# Mutational analysis of a minibinder against a histidine phosphatase family protein

The surface covered by the binder centres on an exposed β-strand of the target, a histidine phosphatase family protein from an Acidimicrobiia bacterium. It continues into the following stretch of arginine, leucine and proline residues and takes in part of a neighbouring helix.

Target sequence: MPYLMLLRHAKSDWNQPVDSDWQRPLNNRGVRSARAVGAFVARHRLVPDLVLVSPAIRTATTAELAVEAGGWNTRISKEPLLYGAAPSDVINLAREVPNQVNRLMVVGHEPTMSGTLELICGTRLRVLTATLISINLRNTAWENLRRGVGEPELYIRPRLLPPYKDPD

Starting sequence of the 69-residue minibinder: MKRKKKFYLRVRLKDSDEADLVIVSDEFAPDIVEDFLKSPNVKNIVVWSNNGKVKKFILRDEFLLKKKR

Here is the predicted structure of the unmutated complex.
Amino acid sequence: MPYLMLLRHAKSDWNQPVDSDWQRPLNNRGVRSARAVGAFVARHRLVPDLVLVSPAIRTATTAELAVEAGGWNTRISKEPLLYGAAPSDVINLAREVPNQVNRLMVVGHEPTMSGTLELICGTRLRVLTATLISINLRNTAWENLRRGVGEPELYIRPRLLPPYKDPD
Amino acid sequence: MKRKKKFYLRVRLKDSDEADLVIVSDEFAPDIVEDFLKSPNVKNIVVWSNNGKVKKFILRDEFLLKKKR
Repeated sequence: MPYLMLLRHAKSDWNQPVDSDWQRPLNNRGVRSARAVGAFVARHRLVPDLVLVSPAIRTATTAELAVEAGGWNTRISKEPLLYGAAPSDVINLAREVPNQVNRLMVVGHEPTMSGTLELICGTRLRVLTATLISINLRNTAWENLRRGVGEPELYIRPRLLPPYKDPD
Repeated sequence: MKRKKKFYLRVRLKDSDEADLVIVSDEFAPDIVEDFLKSPNVKNIVVWSNNGKVKKFILRDEFLLKKKR
């Protein structure tokens, strides 16, 4: 039974100039949140089989820190389409995922994450930075992913989680 | 075939007047609630059913005392 997980990138640094938006890094709170999400996913056996991530630095770093902190054995694939994507672009990308993938995580931006949730589940919820969502696709194969097939089974913010503790 | 049950939580932080909405499936709820209660910023958790009835109220400080035993 496939699951689509959505993760909005963690909190960005707005205090320093950047040459372009896609280069904006995470701030320190964002780094801690990404690691907390990574550990949380591992503790509860929610580790995705594949991560698709927007190539922007803030989304890529969020994914990399989560994988590292959680010790996931998961491939991260940078997908240029996810930068500036519409919800339908996320669906089209997910439709190409092999059926061996049981848990797919997409790491992206607003308003795309909340729009994807609404399109697949019909649920309007705020998707703040580092919000983690897991959607049960109700035995829908990836190639048949479409409006209305999903049921959200997890919706959490990392500020509710215990801080990630480095295993040193 | 059983339908998966969902819980809706309002998790209140010590430094906030507002509670955060959380959705968790039945399968994960006990372990995930425990994780929230380990967070130093969490004050309490209120658990609802889909029809709005409160099912449980959990104070973090009382939970921590039970875990020490």

In the starting design, the binder's second strand pairs with the target strand through backbone hydrogen bonds, from I23 to target Y155 and from S25 to target E153. Its first strand reaches target E151 at one end and target R159 and L160 at the other, while its first helix lies across target F40, H44, L46 and I156.

All structures and binding outcomes described here are computational predictions, not measurements. Each variant is built on and compared with the working design, meaning the best design up to that point.

## 1. Variant K6I

K6I is predicted to boost binding. In the binder's first strand, K6 forms a salt bridge with target E151, whereas isoleucine rests against target E153. Binder R3 takes over the pairing with E151, although it also comes near the like charge of target R138. The gain may come from adding a nonpolar contact, through a β-branched residue well suited to strands, without leaving E151 unpaired. K6I enters the working design.

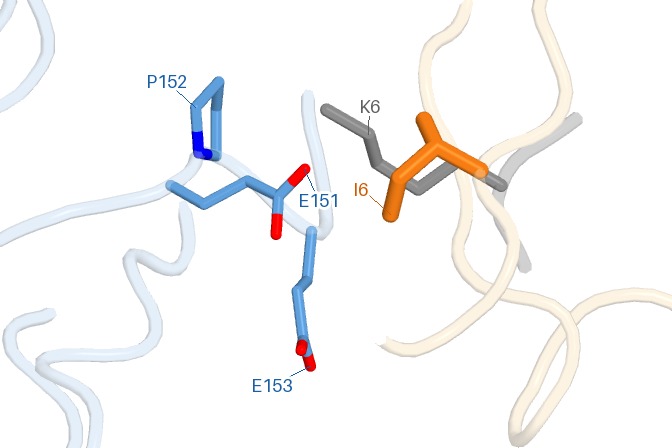
Binder mutation K6I, with the old side chain in gray, the new one in orange and target E151, P152 and E153 in blue. Dashes in these pictures mark polar contacts in a single prediction; some don't hold up in repeat predictions, and the text doesn't count them.

## 2. Variant F36L

With F36L, the binder is predicted to bind better, and the mutation is kept. Both residues project from the first helix onto target I156 and L160, so the contacts alone do not explain the difference. An aliphatic side chain may simply fit this hydrophobic patch more easily than a bulky, rigid ring.

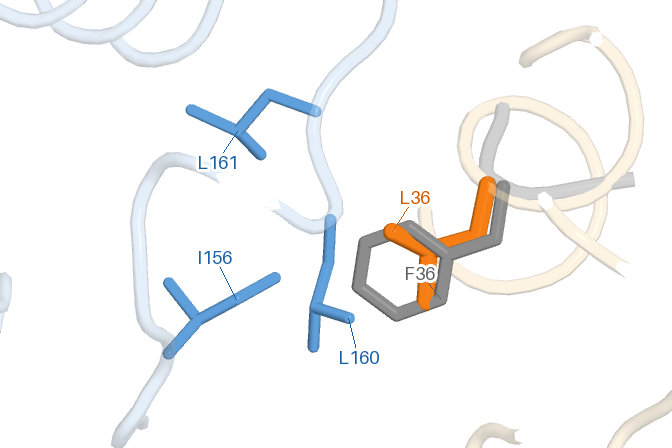
Binder mutation F36L beside target I156, L160 and L161.

## 3. Variant S25K

S25K leaves predicted binding about the same. This second-strand position retains its backbone hydrogen bond to target E153, and lysine adds a salt bridge to that residue. Meanwhile, binder K4 loses a hydrogen bond to target Y3, and binder E27 no longer sits near the like charge of E153. These changes may roughly cancel, and serine stays.

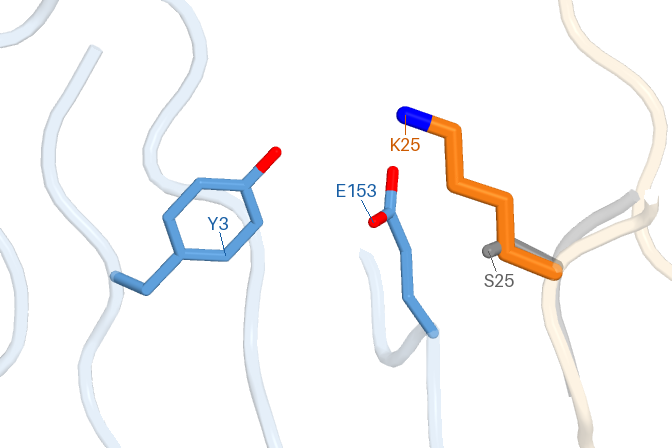
Binder mutation S25K with target Y3 and E153.

## 4. Variant L21M/I23S

The L21M/I23S variant is predicted to bind far worse and is discarded. Binder L21 and I23 extend from the same face of the second strand, and both lie against target Y155. Methionine only grazes the tyrosine, while serine keeps the backbone hydrogen bond but gives up the packing. Strand pairing therefore appears to need hydrophobic support around Y155, although the loss cannot be assigned to either mutation alone.

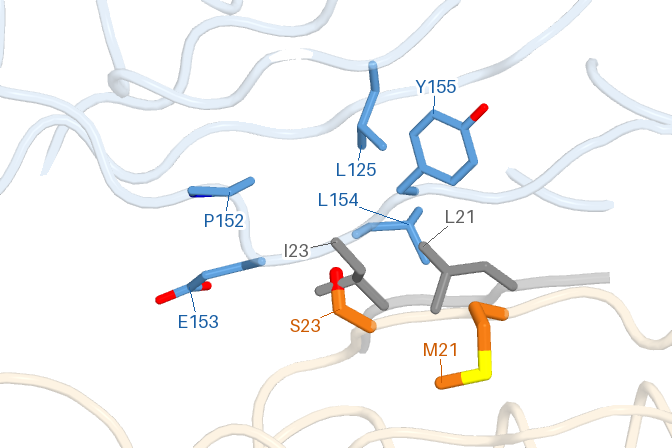
Binder mutations L21M/I23S with target L125 and the strand from P152 to Y155.

## 5. Variant S16E

Predicted binding is essentially unchanged by S16E. In the loop between the binder's first two strands, S16 hardly reaches target R159, whereas glutamate forms a salt bridge with it. An exposed ion pair often gains little over separately hydrated charges, and this arginine already has a partner in binder D20, which may explain the indifference. The mutation is not retained.

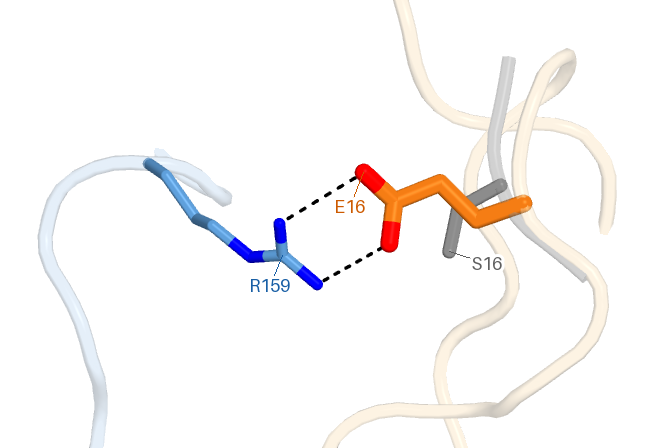
Binder mutation S16E next to target R159.

## 6. Variant V22I

V22I is predicted to diminish binding sharply. From the second strand, V22 contacts target I156, and isoleucine reaches target L160 as well. However, binder L21 loses its contact with target Y155, binder L36 with target I156, and binder S39 with target P162. The likely reading is that this site is already full, so one extra methylene group displaces the surrounding interface. The working design keeps valine.

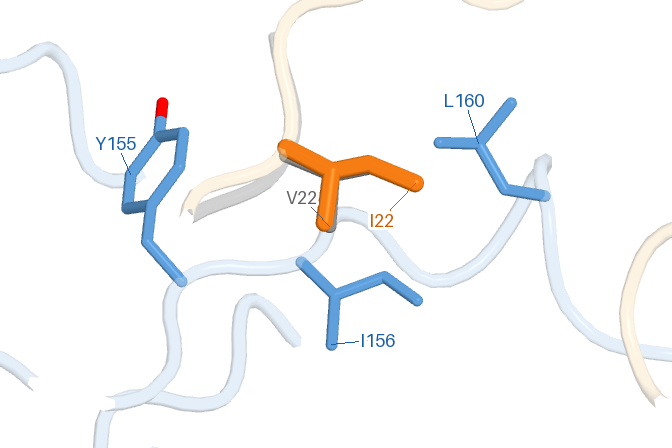
Binder mutation V22I among target Y155, I156 and L160.

## 7. Variant L36M/S39N

Together, L36M/S39N are predicted to boost binding. Methionine preserves leucine's contacts with target I156 and L160. Just beyond the binder's first helix, S39 touches only target P162, whereas asparagine hydrogen-bonds to the backbone of target R159, L160 and L161 and lies against L160 through P162. Binder L21 also gains contact with target L125.

An amide that satisfies exposed backbone groups is a plausible source of the improvement, but neither mutation is tested alone. Both are carried forward.

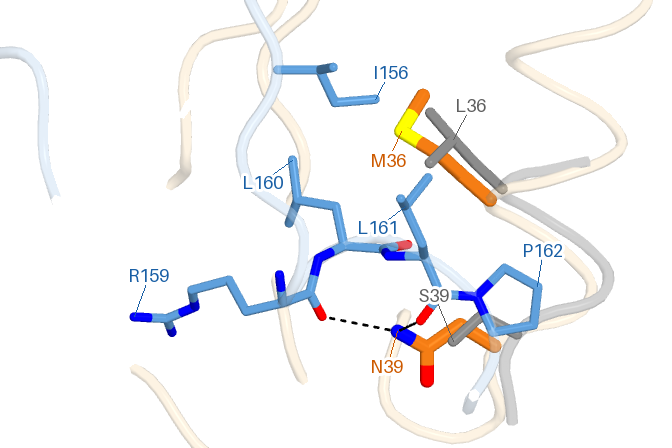
Binder mutations L36M/S39N with target I156 and R159 through P162.

## 8. Variant S16E/K53R

S16E/K53R makes no appreciable difference to predicted binding. Glutamate again turns a marginal contact with target R159 into a salt bridge, while binder loop position 53 has no lasting contact with the target as either lysine or arginine. The result agrees with that for S16E alone, and neither mutation is adopted.

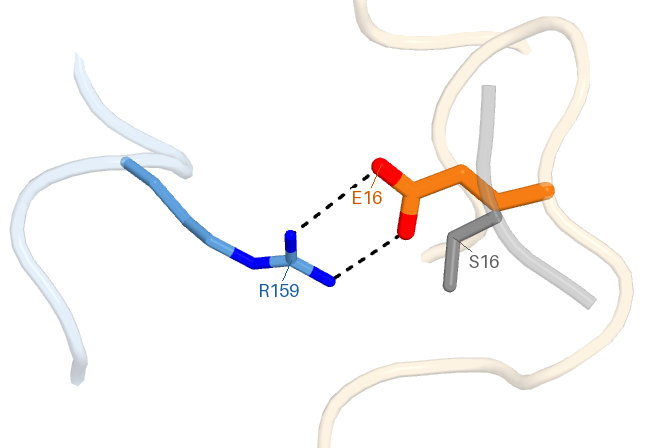
Binder mutation S16E with target R159.

## 9. Variant S25K

On the working design that now includes M36 and N39, S25K is again predicted to be neutral. Lysine keeps the strand pairing and adds a salt bridge to target E153, but binder K4 loses both its own bridge to E153 and its hydrogen bond to target Y3. Binder F28 also parts from target L46. One lysine seems largely to replace the other, and S25 remains.

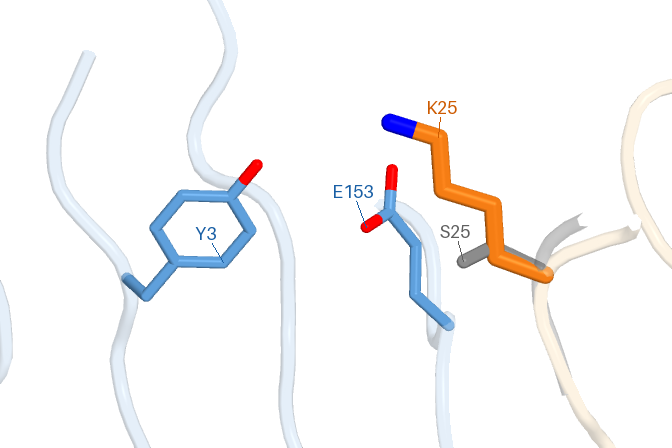
Binder mutation S25K alongside target Y3 and E153.

## 10. Variant N50K

The N50K variant is predicted to bind about as well as the working design. Binder N50 lies in a loop with no persistent target contact, and lysine merely brushes target E151. The charges are complementary, but no salt bridge forms, which probably accounts for the lack of effect. The mutation is set aside.

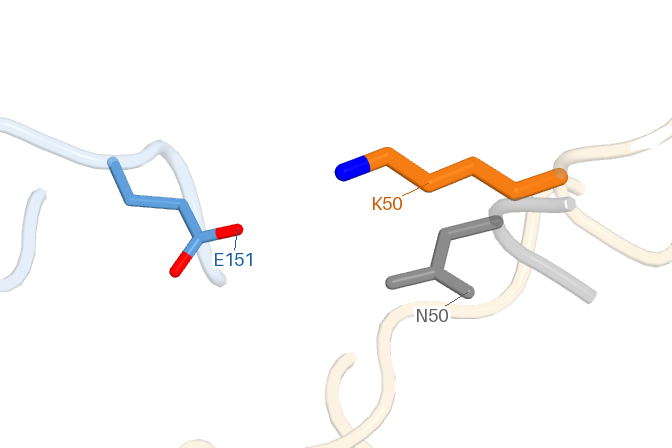
Binder mutation N50K near target E151.

## 11. Variant K4R/S16K

Predicted binding holds steady with K4R/S16K. Near the binder's N-terminus, arginine reproduces lysine's hydrogen bond to target Y3 and salt bridge to target E153, though not its packing against E153. Binder K16 brings a like charge close to target R159, which serine scarcely touches. Tolerance of either charge at position 16 suggests that solvent screens this edge of the interface. Neither mutation is kept.

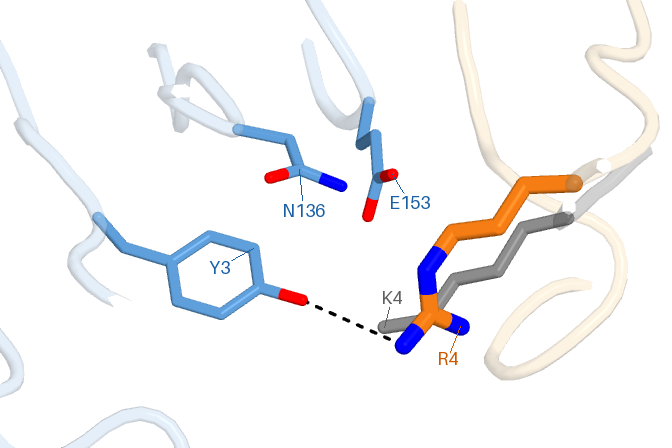
Binder mutation K4R with target Y3, N136 and E153.

## 12. Variant K38E

K38E is predicted neither to boost nor to diminish binding. At the end of the binder's first helix, lysine and glutamate both lean on target P162. That contact presumably uses the aliphatic stem common to the two side chains, making the terminal charge unimportant. The working design retains K38.

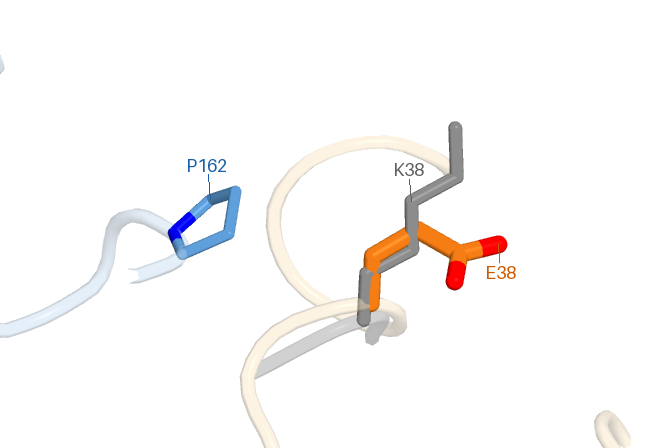
Binder mutation K38E beside target P162.

## 13. Variant D35T

D35T has little effect on predicted binding. From the first helix, D35 forms a salt bridge with target R43, hydrogen-bonds to target H44, and rests against H44 and target P162. Threonine hydrogen-bonds to both R43 and H44, keeps P162 and adds contact with target F40, while binder K38 comes near the like charge of R43. The new nonpolar contact may offset the poorer electrostatics. Aspartate is retained.

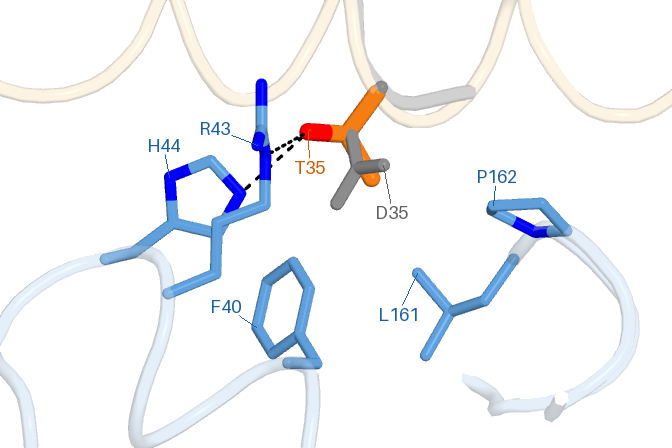
Binder mutation D35T with target F40, R43, H44, L161 and P162.

## 14. Variant D20M/D31S

With D20M/D31S, predicted binding stays level. In the second strand, methionine gives up aspartate's salt bridges to target R157 and R159 but lies along both arginines and target L160, and binder D15 now pairs with R159. In the first helix, serine hydrogen-bonds to target H44, which D31 only skims. Such compensation may be why the D20 salt bridges are dispensable here. Neither mutation goes forward.

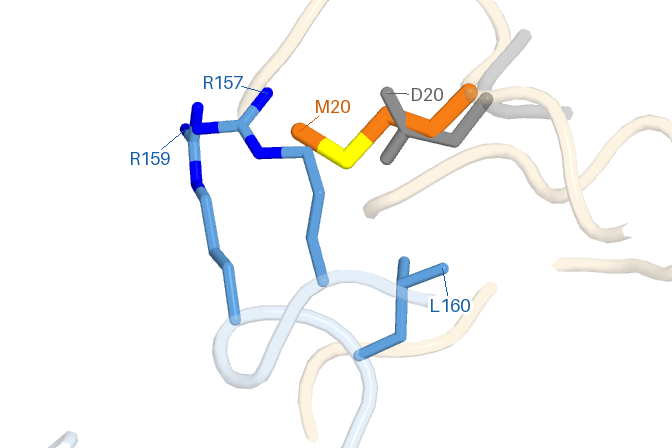
Binder mutation D20M with target R157, R159 and L160.

## 15. Variant S25K/N41R

S25K/N41R is predicted to bind much like the working design, which stays as it is. Binder K25 again gains a salt bridge to target E153, while binder K4 loses its bond to target Y3 and binder F28 its contact with target L46. At loop position 41, asparagine has no stable target partner, and arginine offers only a like charge near target R159, with no evident net cost.

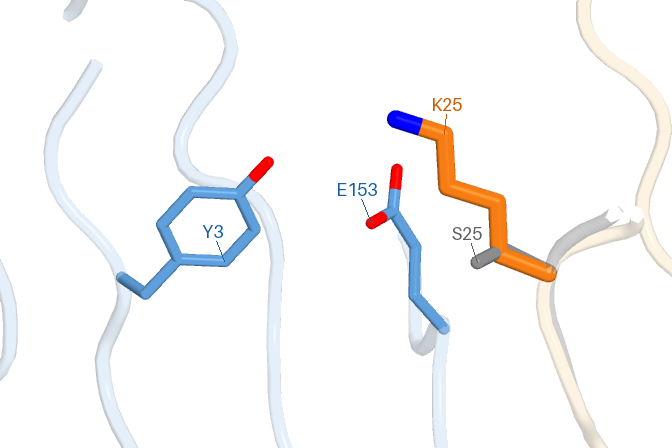
Binder mutation S25K near target Y3 and E153.

## 16. Variant I32V

Shortening a first-helix side chain through I32V leaves predicted binding about where it was. Valine contacts target F40 and H44 just as isoleucine does, suggesting that the smaller branched residue still covers these rings adequately. With no gain, the working design keeps I32.

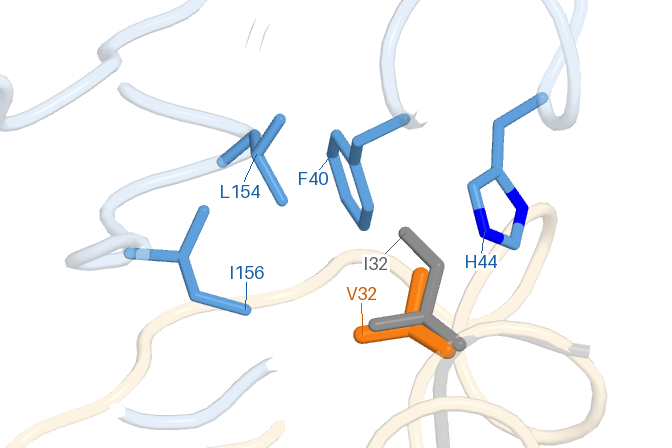
Binder mutation I32V with target F40, H44, L154 and I156.

## 17. Variant I32A/P40A

The binder carrying I32A/P40A is predicted to bind worse. Unlike isoleucine, A32 misses target F40 and makes only glancing contact with target H44. In the loop after the helix, P40A removes a faint contact with target P163. Lost hydrophobic packing at position 32 is the more visible explanation, and it fits the tolerance of valine, but replacing proline could also loosen the loop beside binder N39. Both mutations are rejected.

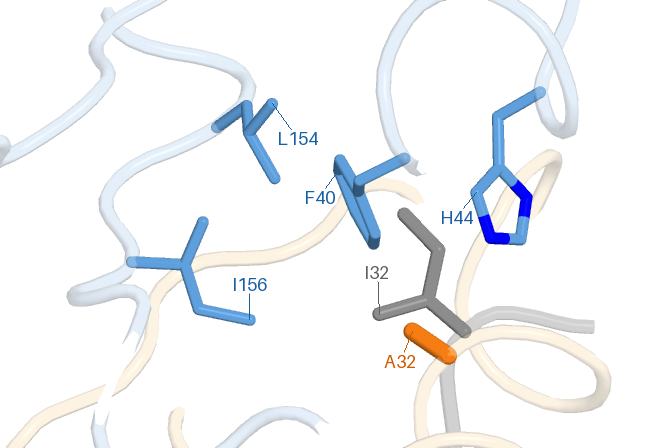
Binder mutation I32A with target F40, H44, L154 and I156.

## 18. Variant K4F/D31G

No clear change in predicted binding follows K4F/D31G. Phenylalanine forfeits lysine's hydrogen bond to target Y3 and salt bridge to target E153, and only just reaches target N136. At binder position 31, glycine is as marginal to target H44 as aspartate. The polar contacts of K4 thus seem to contribute little overall, though K4F is not tested alone. The variant is not adopted.

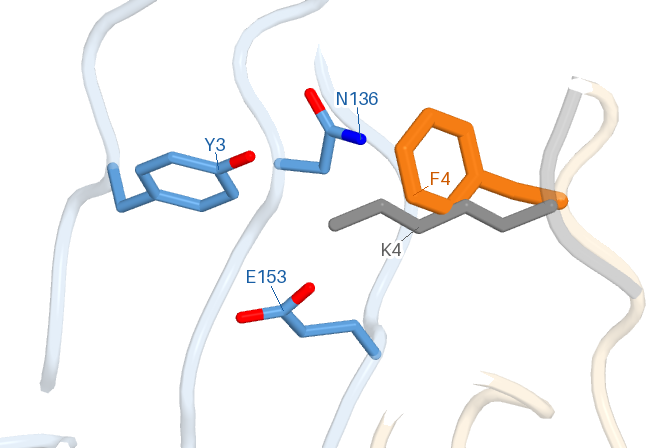
Binder mutation K4F with target Y3, N136 and E153.

## 19. Variant S25K/D35T

Combining S25K/D35T gives comparable predicted binding, as each mutation does separately. Binder K25 adds its salt bridge to target E153, and T35 trades the salt bridge with target R43 for a hydrogen bond while gaining contact with target F40. As before, binder K4 and F28 lose their links to target Y3 and L46, respectively, and binder K38 approaches R43. The two exchanges appear independent and balanced, and neither is kept.

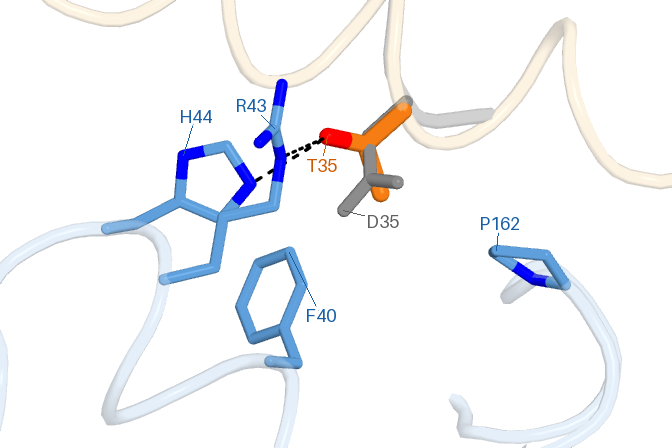
Binder mutation D35T with target F40, R43, H44 and P162.

## The final design and the preferences of the target

The best design carries K6I/F36M/S39N, with position 36 reached by way of leucine, and is predicted to bind far better than the starting design. Its interface is modelled with confidence.

Final sequence: MKRKKIFYLRVRLKDSDEADLVIVSDEFAPDIVEDMLKNPNVKNIVVWSNNGKVKKFILRDEFLLKKKR

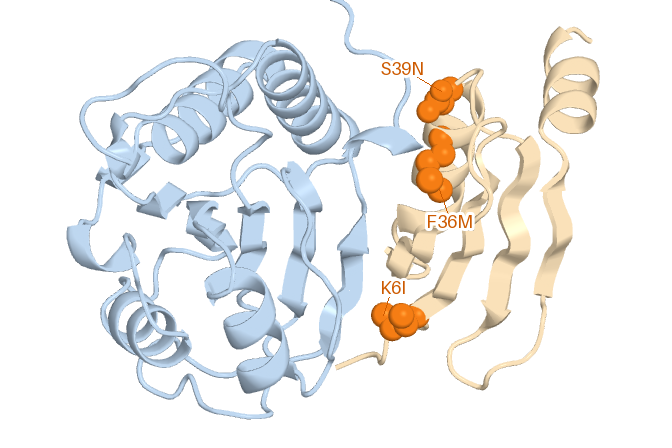
The whole final complex, with the target in pale blue, the binder in pale orange and the side chains that differ from the start as orange spheres.

The predictions favor a binder that pairs its backbone with target E153 and Y155 and surrounds that pairing with closely fitted hydrophobic side chains. On the binder's strands, this means L21 and I23 against target Y155, valine at position 22 against target I156, and isoleucine in preference to lysine at position 6. In the helix, position 32 is suited by isoleucine or valine over target F40 and H44, and position 36 by an aliphatic residue over target I156 and L160. The most favored arrangement combines M36 with N39, whose amide engages the target backbone from R159 to L161.

The changes to avoid are enlarging binder V22 to isoleucine, stripping the packing from target Y155, and combining alanines at binder positions 32 and 40. Additional salt bridges from binder positions 16 and 25 bring no predicted benefit, and positions 4, 20, 35 and 38 tolerate altered charge in the variants examined. On this surface, the predictions favor hydrophobic fit and hydrogen bonds to the target backbone over extra charge pairs at the rim.